# Designing a Minibinder Against Signal Peptidase I

The target is signal peptidase I, and the binder is a 90-residue minibinder.

Target sequence: MEITPVKMLDLPQIMAIEKSGFSEAEAGSEAAYRERIEKLADTFLVARDGAVVLGFIVGPAVGARYIEDEMFVETPTNLPRGGHQLVFTLAVSPLARHQQIGSQLLTALAEKAQADGRTSMALTCLERLIPFYERNGFINQGVANSEHAGENWYNLEKVWD

Starting binder sequence: ITAEEIEKILREKEKELSGREGFTPKYLDYGDFVVLQLESDDIVIMIVQVAEEDGKFKVTFFVTEIPEDLKDVYKEMKEIAKELKRRVAQ

Predicted structure:
């Protein structure tokens, strides 16, 4: 298993993993993921076994400290250095979940963010995932301003130093 | 083996699988690579992908789940991926 930047030929497998974890209404579209591969290539990492995708992590590096709903309407452009690393999606193939791939992807993106001078990494997650992110060094910042109906989303943030 | 022969093999398998219940096969052409994927309830469960890298074809078999009632289909998809791998290995 290795972690590499995304390739466009990963797109069908990325979509398969995305749809396996989300309903049709919640899953990002293929067009959205194509745009993310093009615009966020520097911060879109794939865990793979050869050409087989095991999981992925993607998000922009921006001036905003936390995720904003507008970022899902129009994908931000990455800052070349500085700012804050955000995570839109961390997803692991159902058949690969026993290999700590989620934690390895978080570590890899955090290391890249530190190397690029970002000062933090942030995401939103459902309540049941908070313990996972806390084990990965994130601190629960409380309920986010989420537009998802019926579910509370929480801001989680990892700050280095 | 040629890109046209790969397409014929995958489209013939798509046609063969189209009469079966529990999933929908789809052949998709992305330009630089092609896939035969199986969908069950809007979830992609299996993909055979063929891409050209450095003048050679590479075949990938990807699975998200193997439903109990589709174990035979899983074996068929695995076998077509193996056959294509043998054909592209020169």
């Amino acid at each position: 298993m290795e972690i590499t930047p995304v390739k466009m030929l990963d797109l069908p497998q990325i979509m398969a993993i995305e749809k396996s974890g989300f309903s049709e209404a919640e899953a990002g579209s293929e067009a959205a993921y194509r745009e993310r591969i093009e615009k966020l290539a520097d911060t879109f990492l794939v865990a793979r076994d050869g050409a087989v995708v095991l999981g992925f992590i993607v998000g922009p590096a921006v001036g905003a400290r936390y995720i904003e709903d507008e970022m899902f309407v129009e994908t931000p452009t990455n800052l070349p250095r500085g700012g804050h690393q955000l995570v839109f999606t961390l997803a692991v193939s159902p058949l690969a979940r026993h290999q700590q791939i989620g934690s390895q992807l978080l570590t890899a993106l955090a290391e890249k963010a530190q190397a690029d001078g970002r000062t933090s990494m942030a995401l939103t997650c459902l309540e049941r995932l908070i313990p996972f992110y806390e084990r990965n060094g994130f601190i629960n910042q409380g309920v986010a301003n989420s537009e998802h109906a019926g579910e509370n989303w929480y801001n989680l943030e990892k700050v280095w130093d | 083996i040629t890109a046209e022969e790969i397409e014929k093999i995958l489209r013939e398998k798509e046609k063969e699988l189209s009469g079966r219940e529990g999933f929908t096969p789809k052949y998709l052409d992305y330009g630089d690579f092609v896939v035969l994927q199986l969908e069950s309830d809007d979830i992609v469960i299996m993909i055979v992908q063929v891409a050209e890298e450095d003048g050679k074809f590479k075949v990938t078999f990807f699975v998200t789940e193997i439903p109990e009632d589709l174990k035979d289909v899983y074996k068929e998809m695995k076998e077509i991926a193996k056959e294509l791998k043998r054909r592209v290995a020169q």

Every structure and every binding outcome below was computed, not measured in a laboratory.

## D42K + I47R + Q49M

The first variant carried three changes. In the starting design, binder D42, in a loop, sat near target E24, which has the same negative charge. Binder I47, on strand 3, packed against target P12 and Q13, and Q49, on the same strand, used its side chain to hydrogen-bond the backbone of target L9.

Predicted binding was greatly reduced, so the starting design was kept. The model settled on no reliable placement, so the new contacts are unknown. One likely factor is that I47R put a charge where a greasy side chain had been, though the three changes cannot be separated.

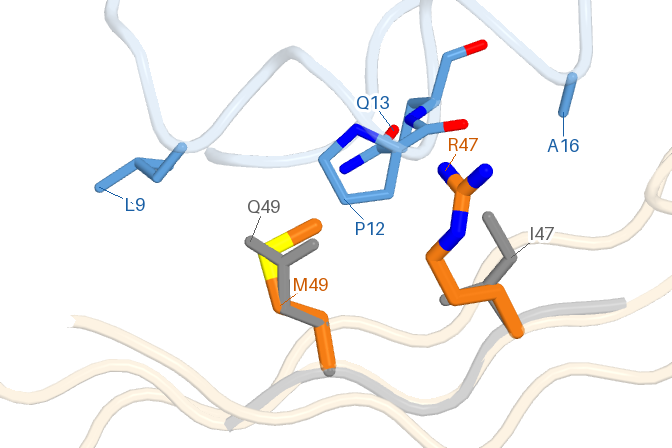
I47R and Q49M, with the old side chains in gray, the new ones in orange and target residues L9, P12, Q13 and A16 in blue; the variant is laid onto the earlier design's pose. Each close-up shows one of several predicted models, with close polar atoms joined by dashes; the discussion ignores those that don't recur across predictions.

## Q49Y

This variant changed only Q49, whose side chain hydrogen-bonded the backbone of target L9.

It scored far below the best design so far, still the starting one, and was dropped. The complex was not predicted with confidence, so it is unclear whether Y49 made any hydrogen bond. Tyrosine is much bulkier than glutamine and may simply not fit.

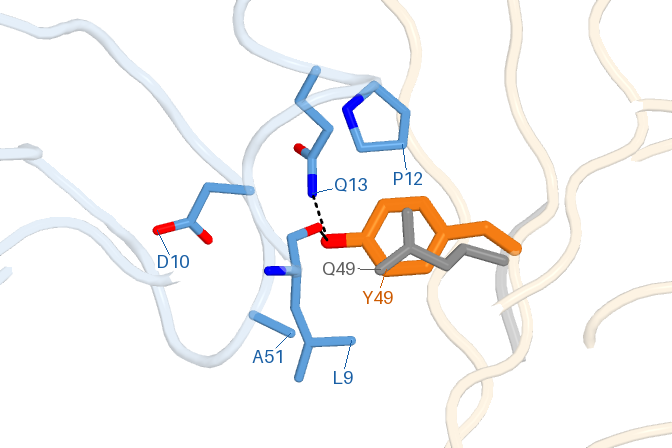
Q49Y, drawn with target residues L9, D10, P12, Q13 and A51.

## V35T

Binder V35, on strand 2, packed against target P12. Threonine is close to valine in size but carries a hydroxyl group.

Predicted binding was improved, and T35 was carried forward. It still packed against P12, as its similar size would allow. The contacts do not show where the gain came from.

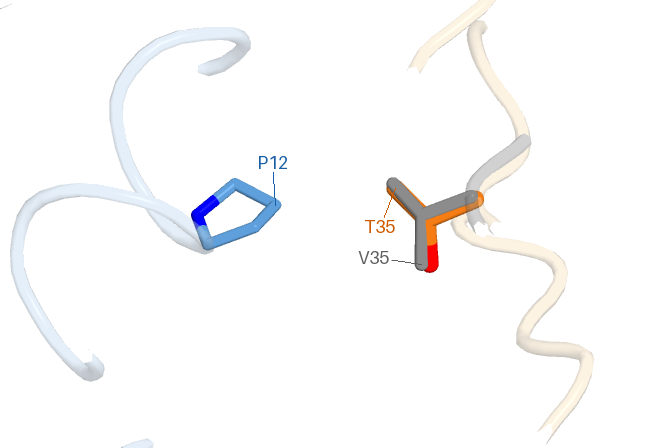
V35T, drawn with target residue P12.

## Y30F + I43L + E53R

Three binder positions changed together. Y30, in a loop, packed against target P12; I43, on strand 3, packed against target S20; and E53, at the far end of that strand, made only slight contact with target L9.

The variant was predicted to destabilize the complex severely, and the design with T35 stayed in place. No trustworthy pose emerged. Y30F removes a hydroxyl and E53R reverses a charge, but either change, or I43L, could be responsible.

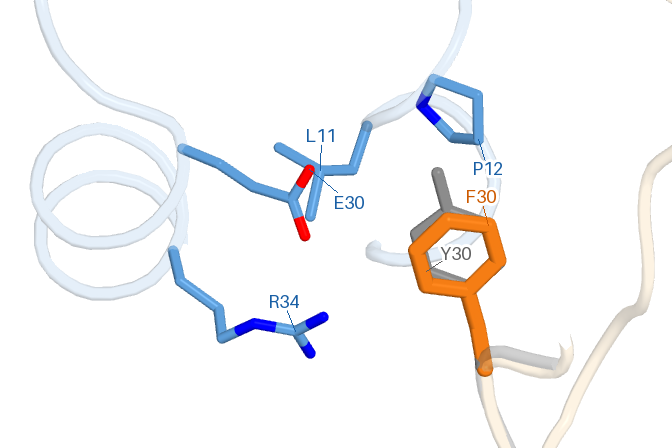
Y30F, laid onto the earlier design's pose, with target residues L11, P12, E30 and R34.

## Q37N + V44T + I47Q

Q37, on strand 2 of the binder, grazed target P12. V44 packed against target A16, and I47 against target P12 and Q13.

Predicted binding fell sharply, and none of the three changes was kept. The model gave no dependable view of the new contacts. Both V44T and I47Q replace a greasy side chain with a polar one, which may have weakened the packing.

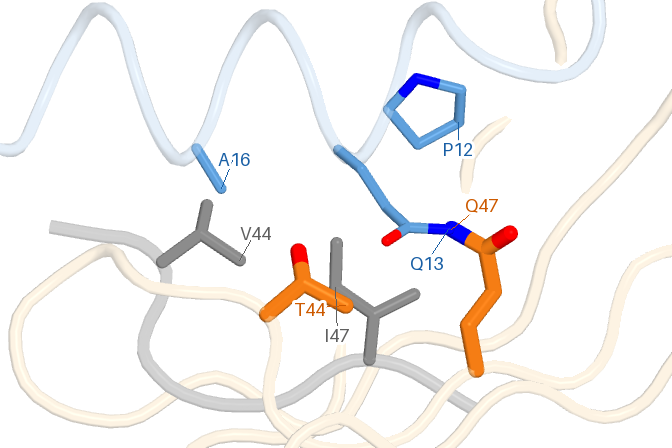
V44T and I47Q, drawn with target residues P12, Q13 and A16.

## D42G + K82E + R87K

In the best design so far, binder D42 lightly touched target K19. K82 and R87, on the binder's helix 2, had no lasting contact with the target.

This variant scored above its parent, and all three changes were carried forward. G42 still only brushed K19, and positions 82 and 87 remained out of contact. The contacts therefore do not explain the gain, which belongs to the group as a whole.

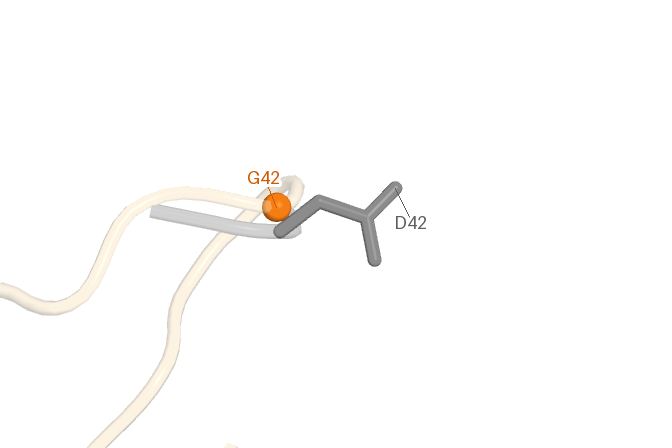
D42G, with no target residue close enough to be drawn.

## I6V + I9M + F23I + I43K

Three of these changes lay away from the target: I6 and I9 on the binder's helix 1, and F23 in a loop. The fourth, I43, packed against target S20.

The combination was predicted to stabilize the complex, and it became the best design so far. K43 made only light contact with target K19 and S20, while the other three positions still had no steady contact. Lysine beside lysine is no obvious charge match, so the source of the gain stays open.

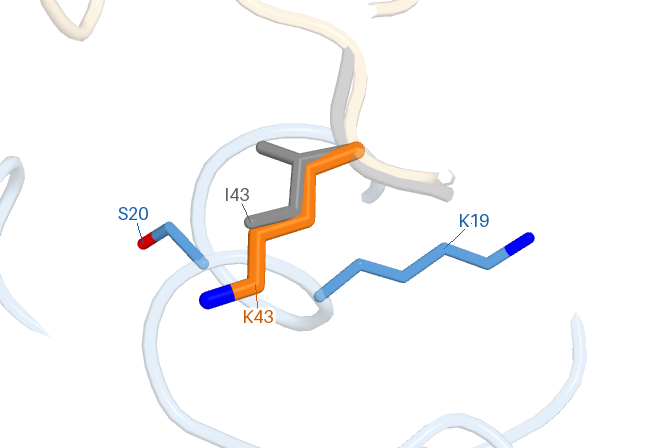
I43K, drawn with target residues K19 and S20.

## Y30H + E53M + F61L + F62W

All four binder positions lay at or near the interface. Y30 packed against target P12, E53 now packed against target L9, F61 grazed target V52, and F62, on strand 4, packed against target Q13, A16 and I17.

Predicted binding was much reduced, and the variant was set aside. W62 kept its packing and gained a side-chain hydrogen bond to the backbone of target V53. Elsewhere, H30 touched P12 only lightly, M53 lost L9, and binder V63 lost its packing on target L95, although binder E65 picked that residue up. The lost contacts may have outweighed the gains.

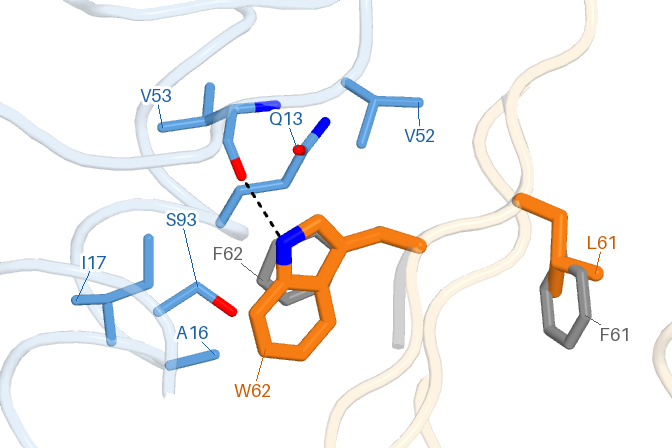
F61L and F62W, drawn with target residues Q13, A16, I17, V52, V53 and S93.

## E65V

Binder E65, in a loop, made slight contact with target L95. Valine removes its charge and shortens the side chain.

Predicted binding was essentially unchanged, so the parent was retained. V65 touched L95 just as lightly, which suggests that neither charge nor size matters much at this spot.

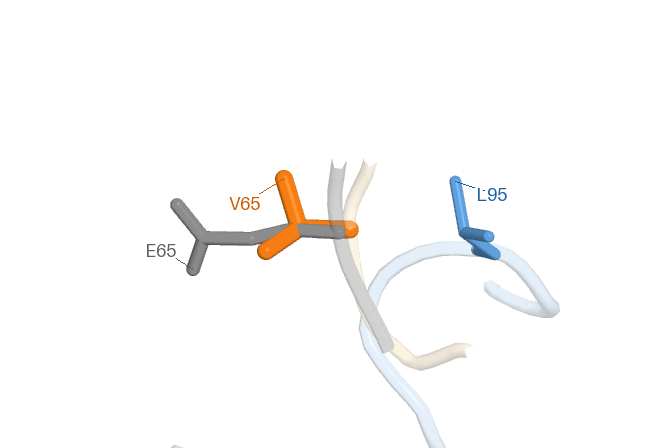
E65V, drawn with target residue L95.

## I47W

This variant changed I47 alone, replacing the side chain that packed against target P12 and Q13 with a much larger aromatic one.

It was predicted to destabilize the complex strongly, and I47 was retained. The model could not place the variant reliably. Tryptophan is greasy too, so its size is the likelier problem.

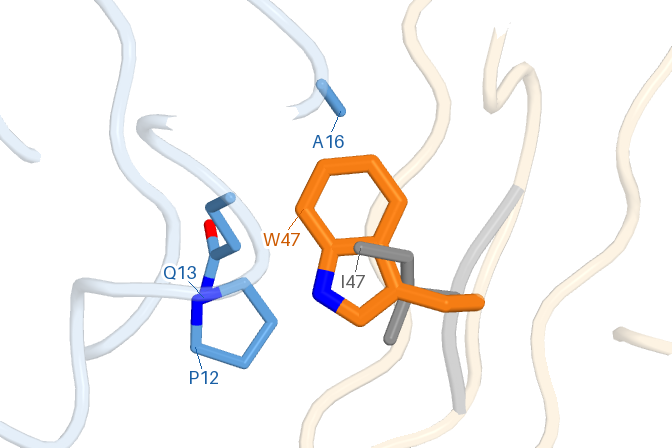
I47W, laid onto the earlier design's pose, with target residues P12, Q13 and A16.

## I47T

The same isoleucine was changed alone again, this time to the smaller, more polar threonine.

The variant scored far below the best design so far and was not adopted. T47 held no steady contact with the target, losing both P12 and Q13. A shorter, less greasy side chain probably cannot fill the isoleucine's place.

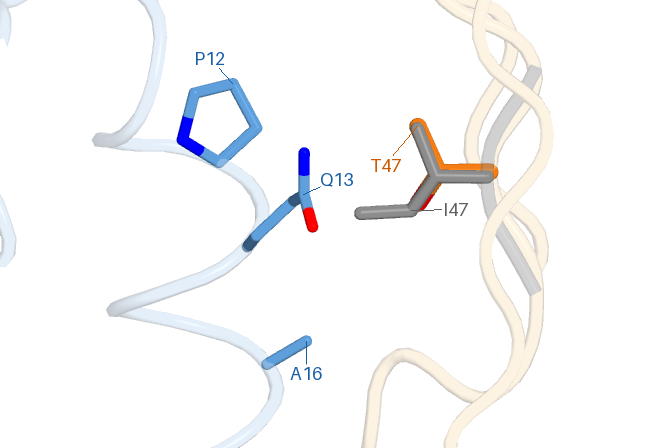
I47T, drawn with target residues P12, Q13 and A16.

## K43E + Q49F + F62S

K43 lightly touched target K19 and S20, Q49 hydrogen-bonded the backbone of target L9, and F62 packed against target Q13, A16 and I17.

Predicted binding dropped heavily, and the parent remained. The new contacts could not be read with confidence. Phenylalanine at 49 cannot make the glutamine's side-chain hydrogen bond, and serine at 62 is small and polar; either could have contributed.

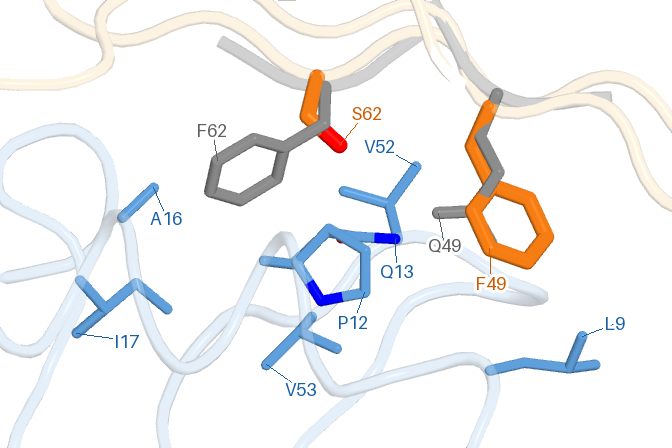
Q49F and F62S, laid onto the earlier design's pose, with target residues L9, P12, Q13, A16, I17, V52 and V53.

## Y30E + F33N + F61L

Y30 packed against target P12. F33, on strand 2 of the binder, covered target M8, L9 and P12, while F61 only grazed target V52.

The variant was predicted to bind far less well, and it was discarded without a clear pose. Y30E and F33N both swap an aromatic ring for a charged or polar group near greasy target residues, a plausible cause that remains unseparated from F61L.

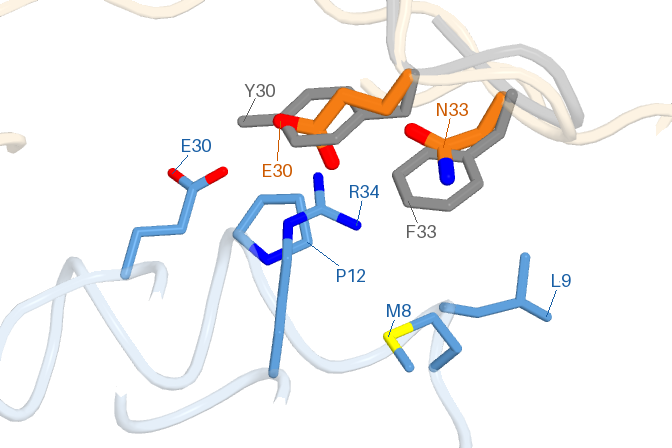
Y30E and F33N, laid onto the earlier design's pose, with target residues M8, L9, P12, E30 and R34.

## K43N + V44P + I47V

Three neighbors on strand 3 changed: K43, lightly touching target K19 and S20; V44, packed against target A16; and I47, packed against target P12 and Q13.

Predicted binding was again greatly reduced, and the parent stood. N43 packed against K19, and P44 against A16 and K19, yet V47 only grazed P12 and lost Q13. Valine is slightly smaller than isoleucine, which may explain that lost packing, if not the whole result.

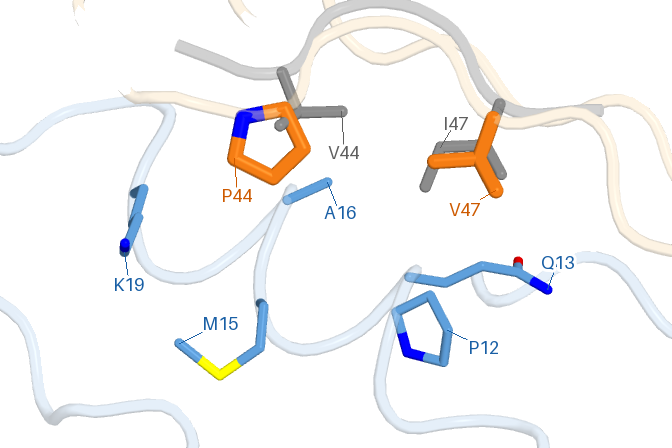
V44P and I47V, drawn with target residues P12, Q13, M15, A16 and K19.

## K43D + E53N + F62G + E65Q

K43 lightly touched target K19 and S20, E53 packed against target L9, F62 packed against target Q13, A16 and I17, and E65 brushed target L95.

This variant scored far below its parent and was rejected, with no reliable pose to examine. Glycine at 62 removes the entire aromatic side chain, a likely contributor among four changes.

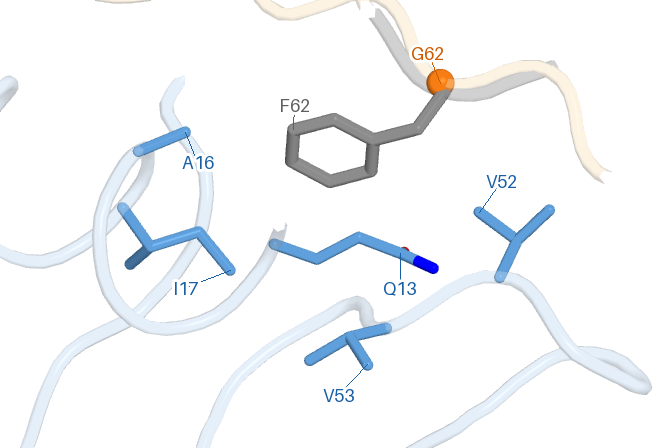
F62G, laid onto the earlier design's pose, with target residues Q13, A16, I17, V52 and V53.

## The final design

The overall best is the design that gained I6V, I9M, F23I and I43K on top of V35T, D42G, K82E and R87K. Its predicted binding is far better than the starting design's, and its interface is modelled with confidence.

Final binder sequence: ITAEEVEKMLREKEKELSGREGITPKYLDYGDFVTLQLESDGKVIMIVQVAEEDGKFKVTFFVTEIPEDLKDVYKEMKEIAEELKRKVAQ

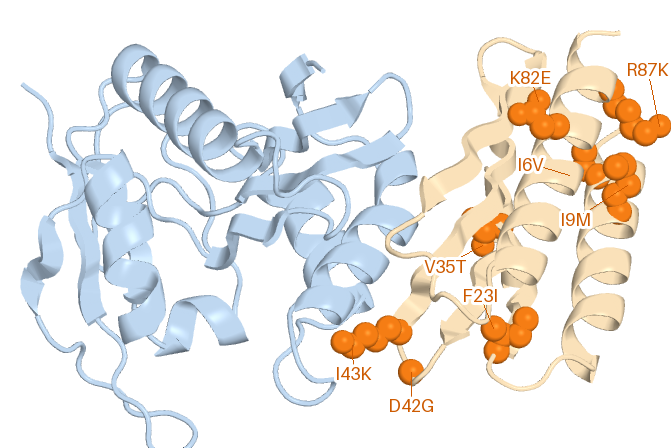
The whole final complex, with the target in pale blue, the binder in pale orange and the side chains that differ from the start as orange spheres.

## What this target wants from a binder

The predictions favor a greasy, closely fitted surface against target M8, L9, P12, Q13, A16 and I17.

Position 47 gives the clearest lesson: keep isoleucine. Tryptophan and threonine each failed alone, and arginine, glutamine and valine failed in groups. At 49, keep glutamine, whose side chain hydrogen-bonds the backbone of target L9. Tyrosine failed there alone; methionine and phenylalanine failed in company.

Aromatic side chains at 30, 33 and 62 cover much of this surface. Keeping Y30, F33 and F62 is the safer choice, although their replacements were tested only in groups. The same doubt applies to V44 and E53. At 35, threonine is favored over valine.

T60 packs against target A51 and V52, and V63 against target L95, but neither was varied. Position 65 looks tolerant, since E65V alone made almost no difference. G42 and K43 arrived in groups that improved the prediction, so their own value is unproven.

Above all, avoid polar, charged or badly sized replacements at 47, and do not assume that an added contact means a better binder: F62W gained a hydrogen bond within a variant that was still predicted to be much worse.